The target is a head-tail connector protein from Eubacteriales.

Target sequence: MLVLEEVKNHLQVDFNDNDSFIELLIDGAYEYLEDTTGFDFKKSDSSKAKIFCLAIVNECYENRSLTTEKAGQQMSFIMKDILIKLSYEAKKRGKENAKIQN

Starting nanobody, numbered sequentially along the chain: QVQLVETGGGLVQAGGSLRLSCATSGFPSFLYRMGWYRQAPGKERELVASINSVDRTTYADSVKGRFTISRDNAKNTISLEMNSLKPDDTAVYYCNIRRRSRPEPENWGQGTQVTVSS

All structures and binding effects here are computed, and only experiments could confirm them.

If the binder undergoes the edit asparagine 52 to leucine, its complex with the target is predicted to form far less readily. Asn52, in CDR2, rests against target Asp35, and the mutant has no reliable pose. A hydrocarbon side chain probably suits that carboxylate less than a polar amide does.

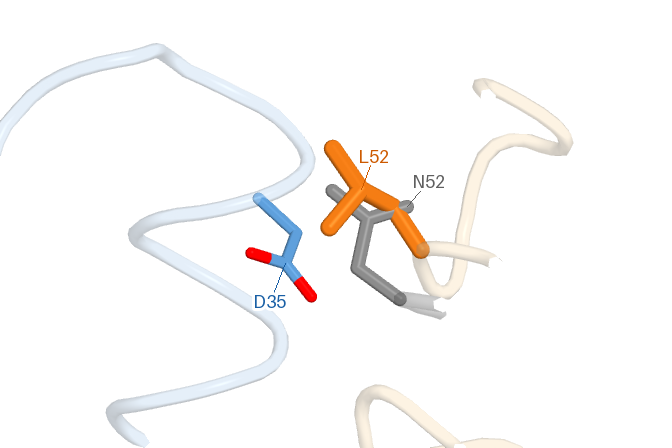
Asparagine 52 to leucine beside target Asp35, with the old side chain gray, the new one orange and the target blue. In every panel, a dashed line is a polar contact in that particular model; the description keeps to bonds found in a majority of the models.

The predicted outcome of phenylalanine 27 to leucine, serine 53 to phenylalanine and valine 54 to arginine is a large loss of binding. In CDR2, Ser53 hydrogen-bonds to target Asp35 and Val54 lies against it, while CDR1's Phe27 only grazes the target. Crowding around Asp35 is plausible, but no dependable pose emerges to show it.

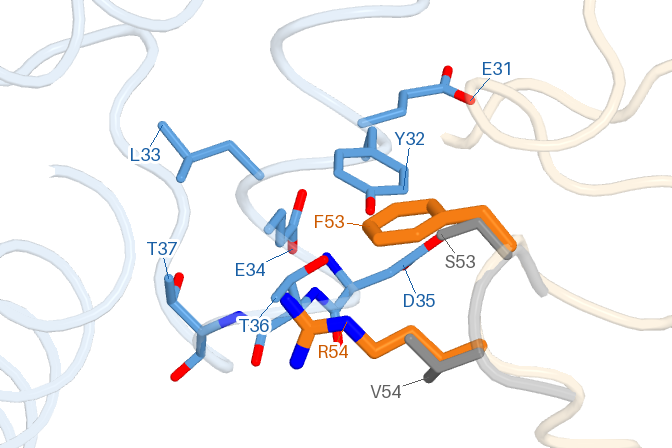
Serine 53 to phenylalanine and valine 54 to arginine, overlaid on the earlier pose near target Glu31 through Thr37.

With arginine 98 to leucine, binding is expected to increase over the starting design. This CDR3 position goes from no stable contact to brushing target Glu31, so the benefit may come indirectly, through loop shape. Binder Arg100 gains a salt bridge to Glu31 and Val54 reaches target Thr36, though Ser53 loses its backbone hydrogen bond. This mutant becomes the template.

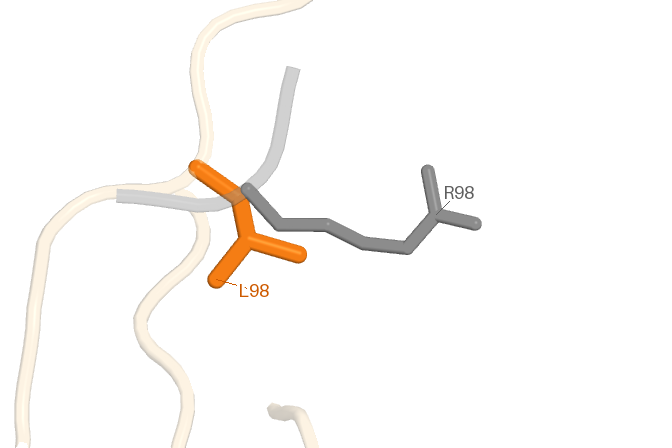
Arginine 98 to leucine, with no target residue near enough to draw.

The short version for serine 29 to phenylalanine, tyrosine 32 to phenylalanine and glutamate 106 to aspartate: likely better binding. In CDR1, Phe32 gives up the hydrogen bond to target Leu24's backbone but still covers Leu24 and Gly28, and Phe29 newly skims target Thr68. Position 106 stays out of contact. Binder Arg33 gains a salt bridge to Glu34, while Arg100 loses those to Glu31 and Asp35. No edit can be credited alone, and all three enter the template.

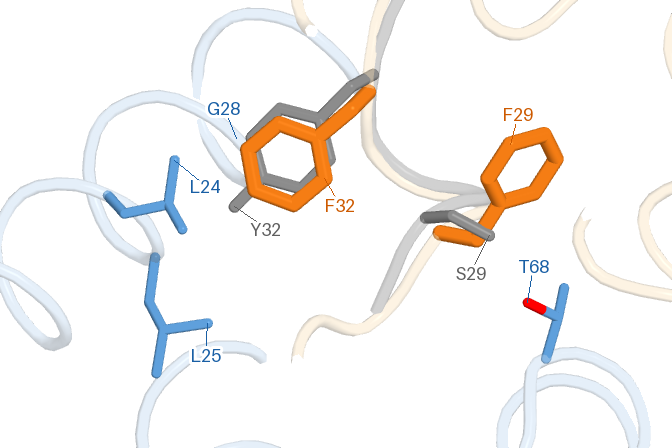
Tyrosine 32 to phenylalanine and serine 29 to phenylalanine, with target Leu24, Leu25, Gly28 and Thr68.

In silico, leucine 31 to phenylalanine, phenylalanine 32 to leucine and valine 54 to glycine should lower affinity. Binder Phe31 trades target Gly28 for Cys60, Leu32 also leaves Gly28, and Gly54 gives up Asp35 and Thr36. Thinner packing in both CDR1 and CDR2 may be the cost.

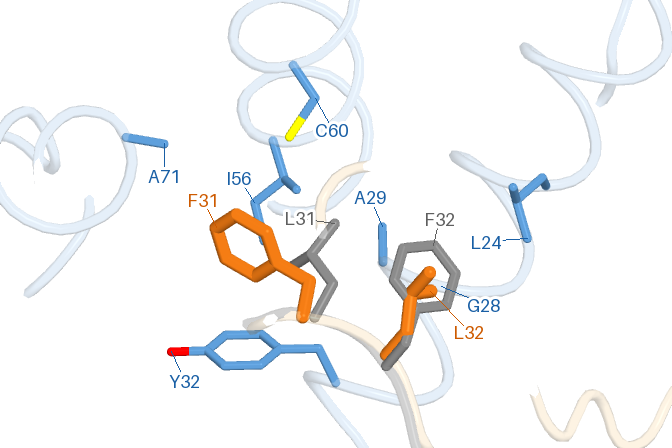
Leucine 31 to phenylalanine and phenylalanine 32 to leucine, with target Leu24, Gly28, Tyr32, Ile56 and Cys60.

Combining phenylalanine 30 to leucine, serine 53 to lysine and serine 101 to valine leaves the binder's modelled hold far looser than the template's. The edits remove a ring lying on target Tyr32, Thr68 and Ala71, and the hydroxyls beside target Asp35 and Asp27. No credible pose remains to show which matters.

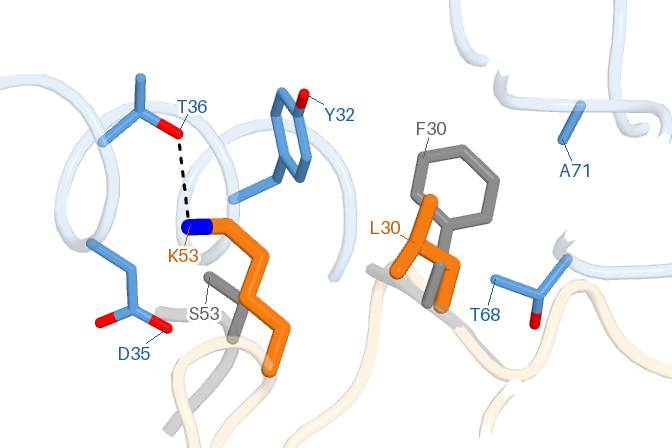
Serine 53 to lysine and phenylalanine 30 to leucine, with target Tyr32, Asp35, Thr36, Thr68 and Ala71.

If the binder takes serine 101 to tryptophan, the complex should form about as readily. This CDR3 residue exchanges a hydrogen bond to target Asp27 for packing across Asp27, Tyr30, Glu31 and Lys42. The broader contact may simply offset the lost bond, and the template keeps serine.

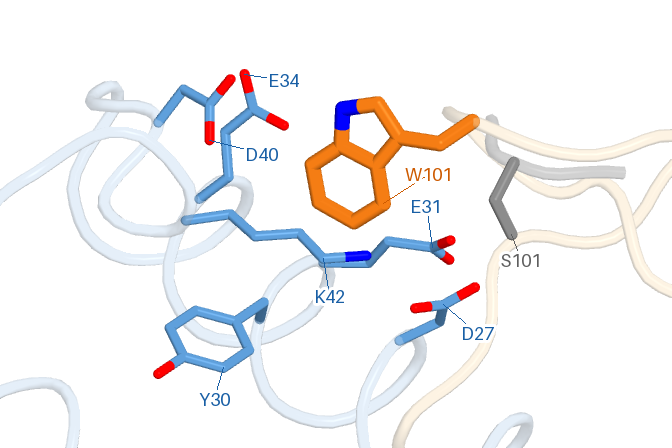
Serine 101 to tryptophan, with target Asp27, Tyr30, Glu31 and Lys42.

The computed outcome of arginine 99 to tyrosine is a loss of binding. Tyr99 still meets target Leu24 but cannot form the salt bridge to Asp27. Binder Arg102 shifts from Glu23 to Asp27, while Arg100's bridge to Asp40 and Ser101's hydrogen bond disappear. The charge at 99 seems to help position CDR3 along this acidic surface.

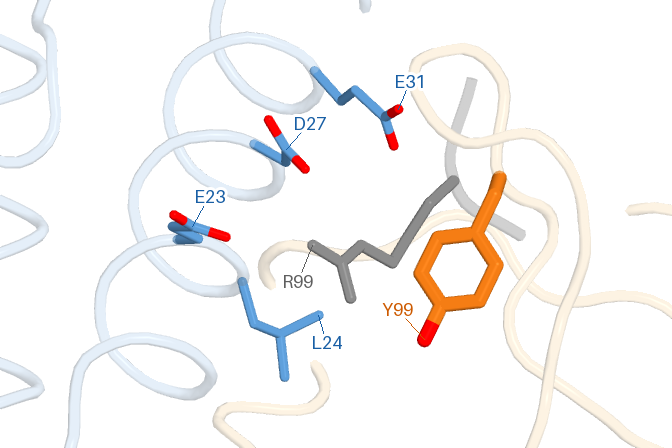
Arginine 99 to tyrosine, with target Glu23, Leu24, Asp27 and Glu31.

With phenylalanine 27 to tryptophan, serine 53 to methionine and leucine 98 to isoleucine, binding is expected to fall far below the template's. Trp27 settles against target Phe21, and Ile98 stays marginal. Met53 keeps its packing but loses the hydrogen bonding to Asp35, and binder Arg33 loses its bridge to Glu34. These polar losses are a plausible cause.

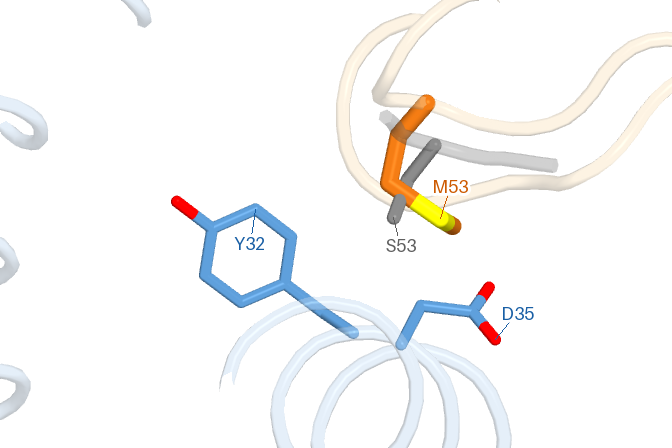
Serine 53 to methionine, with target Tyr32 and Asp35.

The short version for phenylalanine 27 to tyrosine, arginine 33 to lysine and leucine 98 to tyrosine: likely much worse binding. Both tyrosines are peripheral. In CDR1, Lys33 bridges target Glu31 and Asp35 but lacks arginine's packing and its link to Glu34, and binder Arg100 lets go of Glu31, Glu34 and Asp40. Keeping the charge is apparently not enough in this combination.

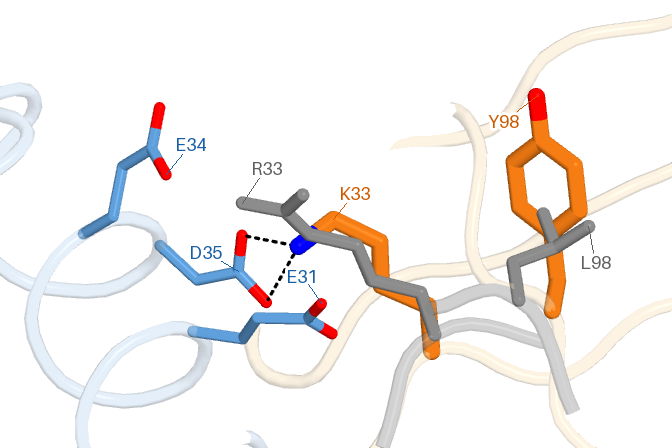
Arginine 33 to lysine and leucine 98 to tyrosine, with target Glu31, Glu34 and Asp35.

In silico, glycine 26 to asparagine, serine 53 to aspartate and serine 101 to tyrosine should lower affinity sharply. Asn26 makes only glancing contact, and Tyr101 loses the bond to target Asp27. Asp53 replaces hydrogen bonding with a negative charge beside target Asp35, making repulsion a likely contributor.

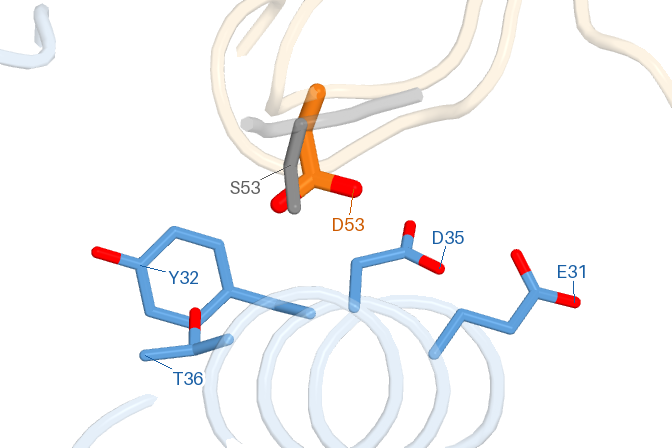
Serine 53 to aspartate, with target Glu31, Tyr32, Asp35 and Thr36.

The edit phenylalanine 29 to arginine leaves the predicted hold looser than the template's. Either side chain merely brushes target Thr68, so the contacts do not explain the drop.

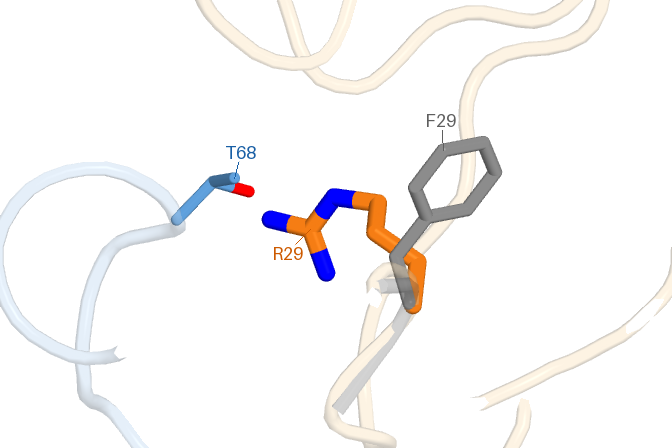
Phenylalanine 29 to arginine, with target Thr68.

If the binder undergoes phenylalanine 30 to serine, the complex should form about as readily. The ring's packing on target Tyr32, Thr68 and Ala71 gives way to faint contact with Tyr32 and Gly72. That packing evidently contributes less than its extent suggests, and the template is unchanged.

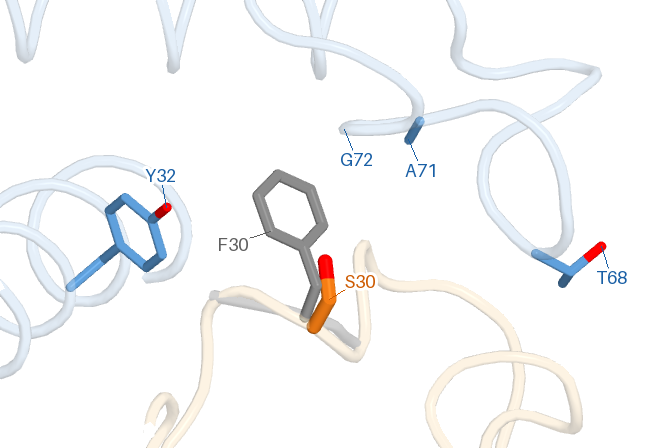
Phenylalanine 30 to serine, with target Tyr32, Thr68, Ala71 and Gly72.

The modelled outcome of serine 53 to lysine, on its own, is a large loss of binding. Despite its opposite charge, Lys53 forms no salt bridge to target Asp35. It hydrogen-bonds to Thr36 instead, and binder Val54 loses contact with both. The site appears to need serine's small size and close hydrogen bonding, and this edit could account for the earlier triple mutant containing it.

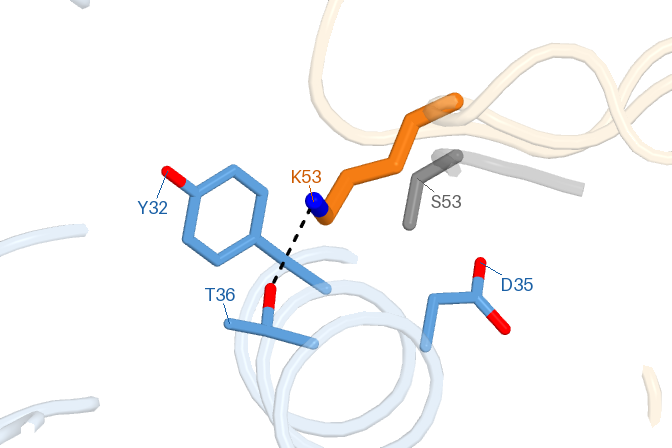
Serine 53 to lysine, with target Tyr32, Asp35 and Thr36.

With serine 53 to valine, leucine 98 to valine and arginine 99 to tyrosine, binding is expected to drop steeply against the template. Val98 stays peripheral, Val53 packs without hydrogen-bonding to target Asp35, and Tyr99 again forfeits the bridge to Asp27. The two polar losses may compound.

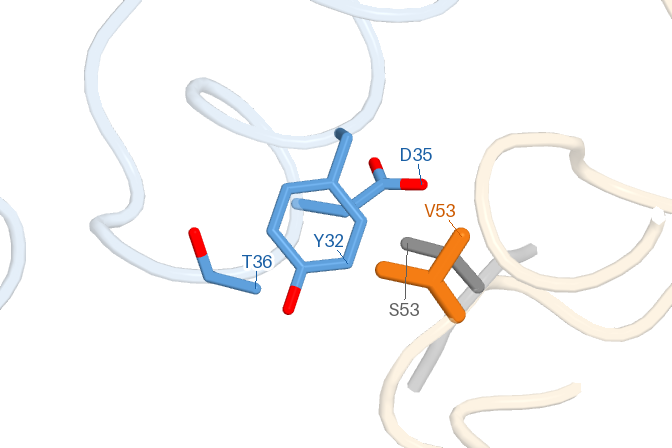
Serine 53 to valine, with target Tyr32, Asp35 and Thr36.

The short version for phenylalanine 27 to methionine, leucine 31 to phenylalanine and leucine 98 to tyrosine: likely far worse binding. Met27 and Tyr98 only skim the target. Binder Phe31 extends its packing to target Ala29 and Cys60, but Arg100 loses its links to Glu31 and Asp40. The earlier mutant with Tyr98 lost these too, hinting that the ring disturbs CDR3.

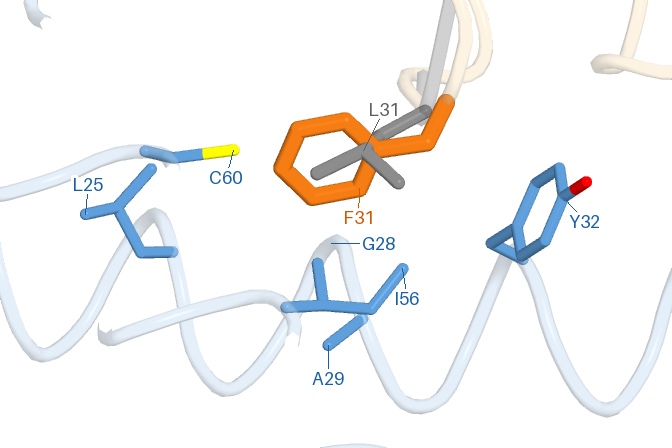
Leucine 31 to phenylalanine, with target Gly28, Ala29, Tyr32, Ile56 and Cys60.

In silico, phenylalanine 32 to methionine should leave affinity about the same. Binder Met32 covers target Leu24 and Gly28 as the ring does, suggesting that this spot needs nonpolar coverage more than aromaticity. The template keeps phenylalanine.

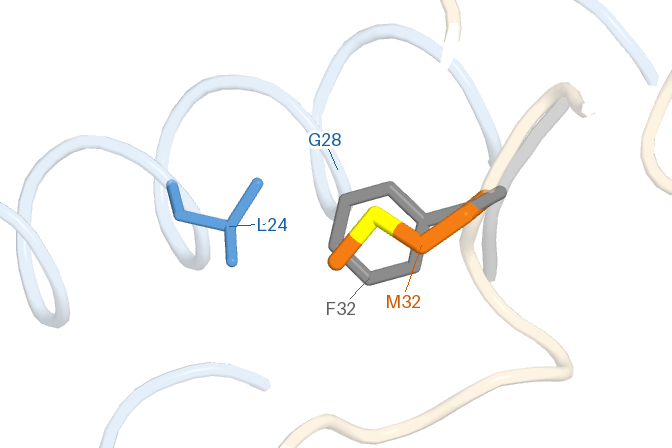
Phenylalanine 32 to methionine, with target Leu24 and Gly28.

Combining phenylalanine 30 to tryptophan, leucine 31 to isoleucine and serine 101 to glycine leaves the computed hold roughly as it was. Binder Trp30 additionally reaches target Ile56 and Met75, and Ile31 retains leucine's contacts. Gly101 loses the bond to Asp27, which binder Arg102 now bridges. Gains and losses may cancel, and the template stands.

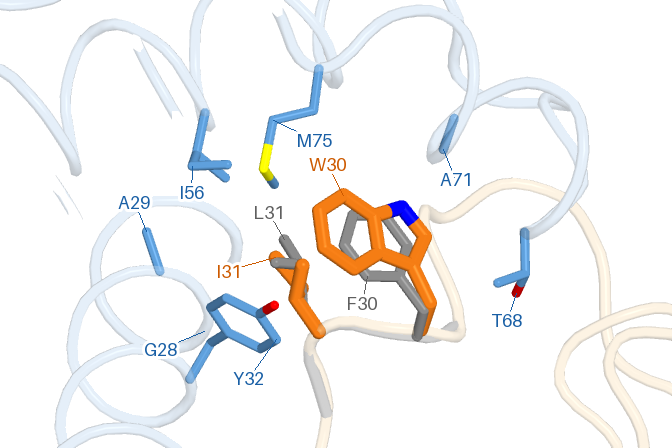
Phenylalanine 30 to tryptophan and leucine 31 to isoleucine, with target Gly28, Tyr32, Ile56, Thr68, Ala71 and Met75.

The best design carries arginine 98 to leucine, serine 29 to phenylalanine, tyrosine 32 to phenylalanine and glutamate 106 to aspartate. It is predicted to bind far better than the starting nanobody, with moderate confidence in the modelled interface.

Final sequence: QVQLVETGGGLVQAGGSLRLSCATSGFPFFLFRMGWYRQAPGKERELVASINSVDRTTYADSVKGRFTISRDNAKNTISLEMNSLKPDDTAVYYCNILRRSRPEPDNWGQGTQVTVSS

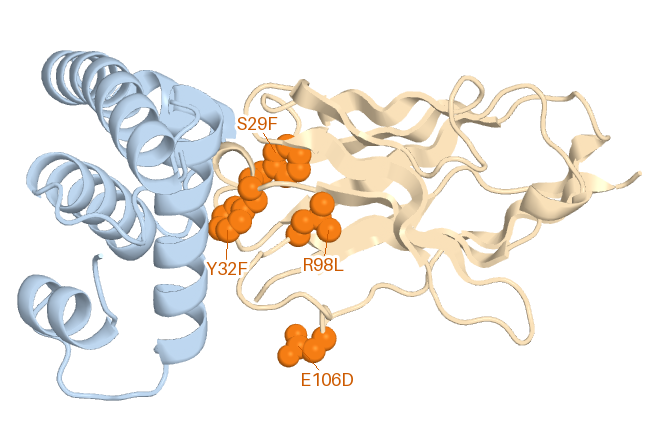
The whole final complex, with the target pale blue, the binder pale orange and the side chains that differ from the start as orange spheres.

The predictions favor small polar binder residues, Asn52 and Ser53, against target Asp35, with Val54 packing alongside. Every replacement tried at 52 or 53 comes with a large predicted loss, though only Leu52 and Lys53 are tested alone. They also favor binder arginines along the acidic helical face: Arg33 at Glu34 and Asp35, and Arg99 at Asp27. Arg100 and Arg102, never edited, extend that pairing to Glu34, Asp40 and Glu23.

On the less polar patch, the models favor an aliphatic residue at binder position 31 against target Gly28, Tyr32 and Ile56, and phenylalanine or methionine at 32 over Leu24 and Gly28. Binder Leu98 and Phe29 are preferred to arginine despite scant contact, while positions 30 and 101 tolerate very different sizes. The predictions argue against bulk, hydrocarbon or negative charge at 53, leucine at 52, and losing the charge at 99. Rings at 31 and 98, and any change to Phe27, also warrant caution, although they appear only alongside other edits.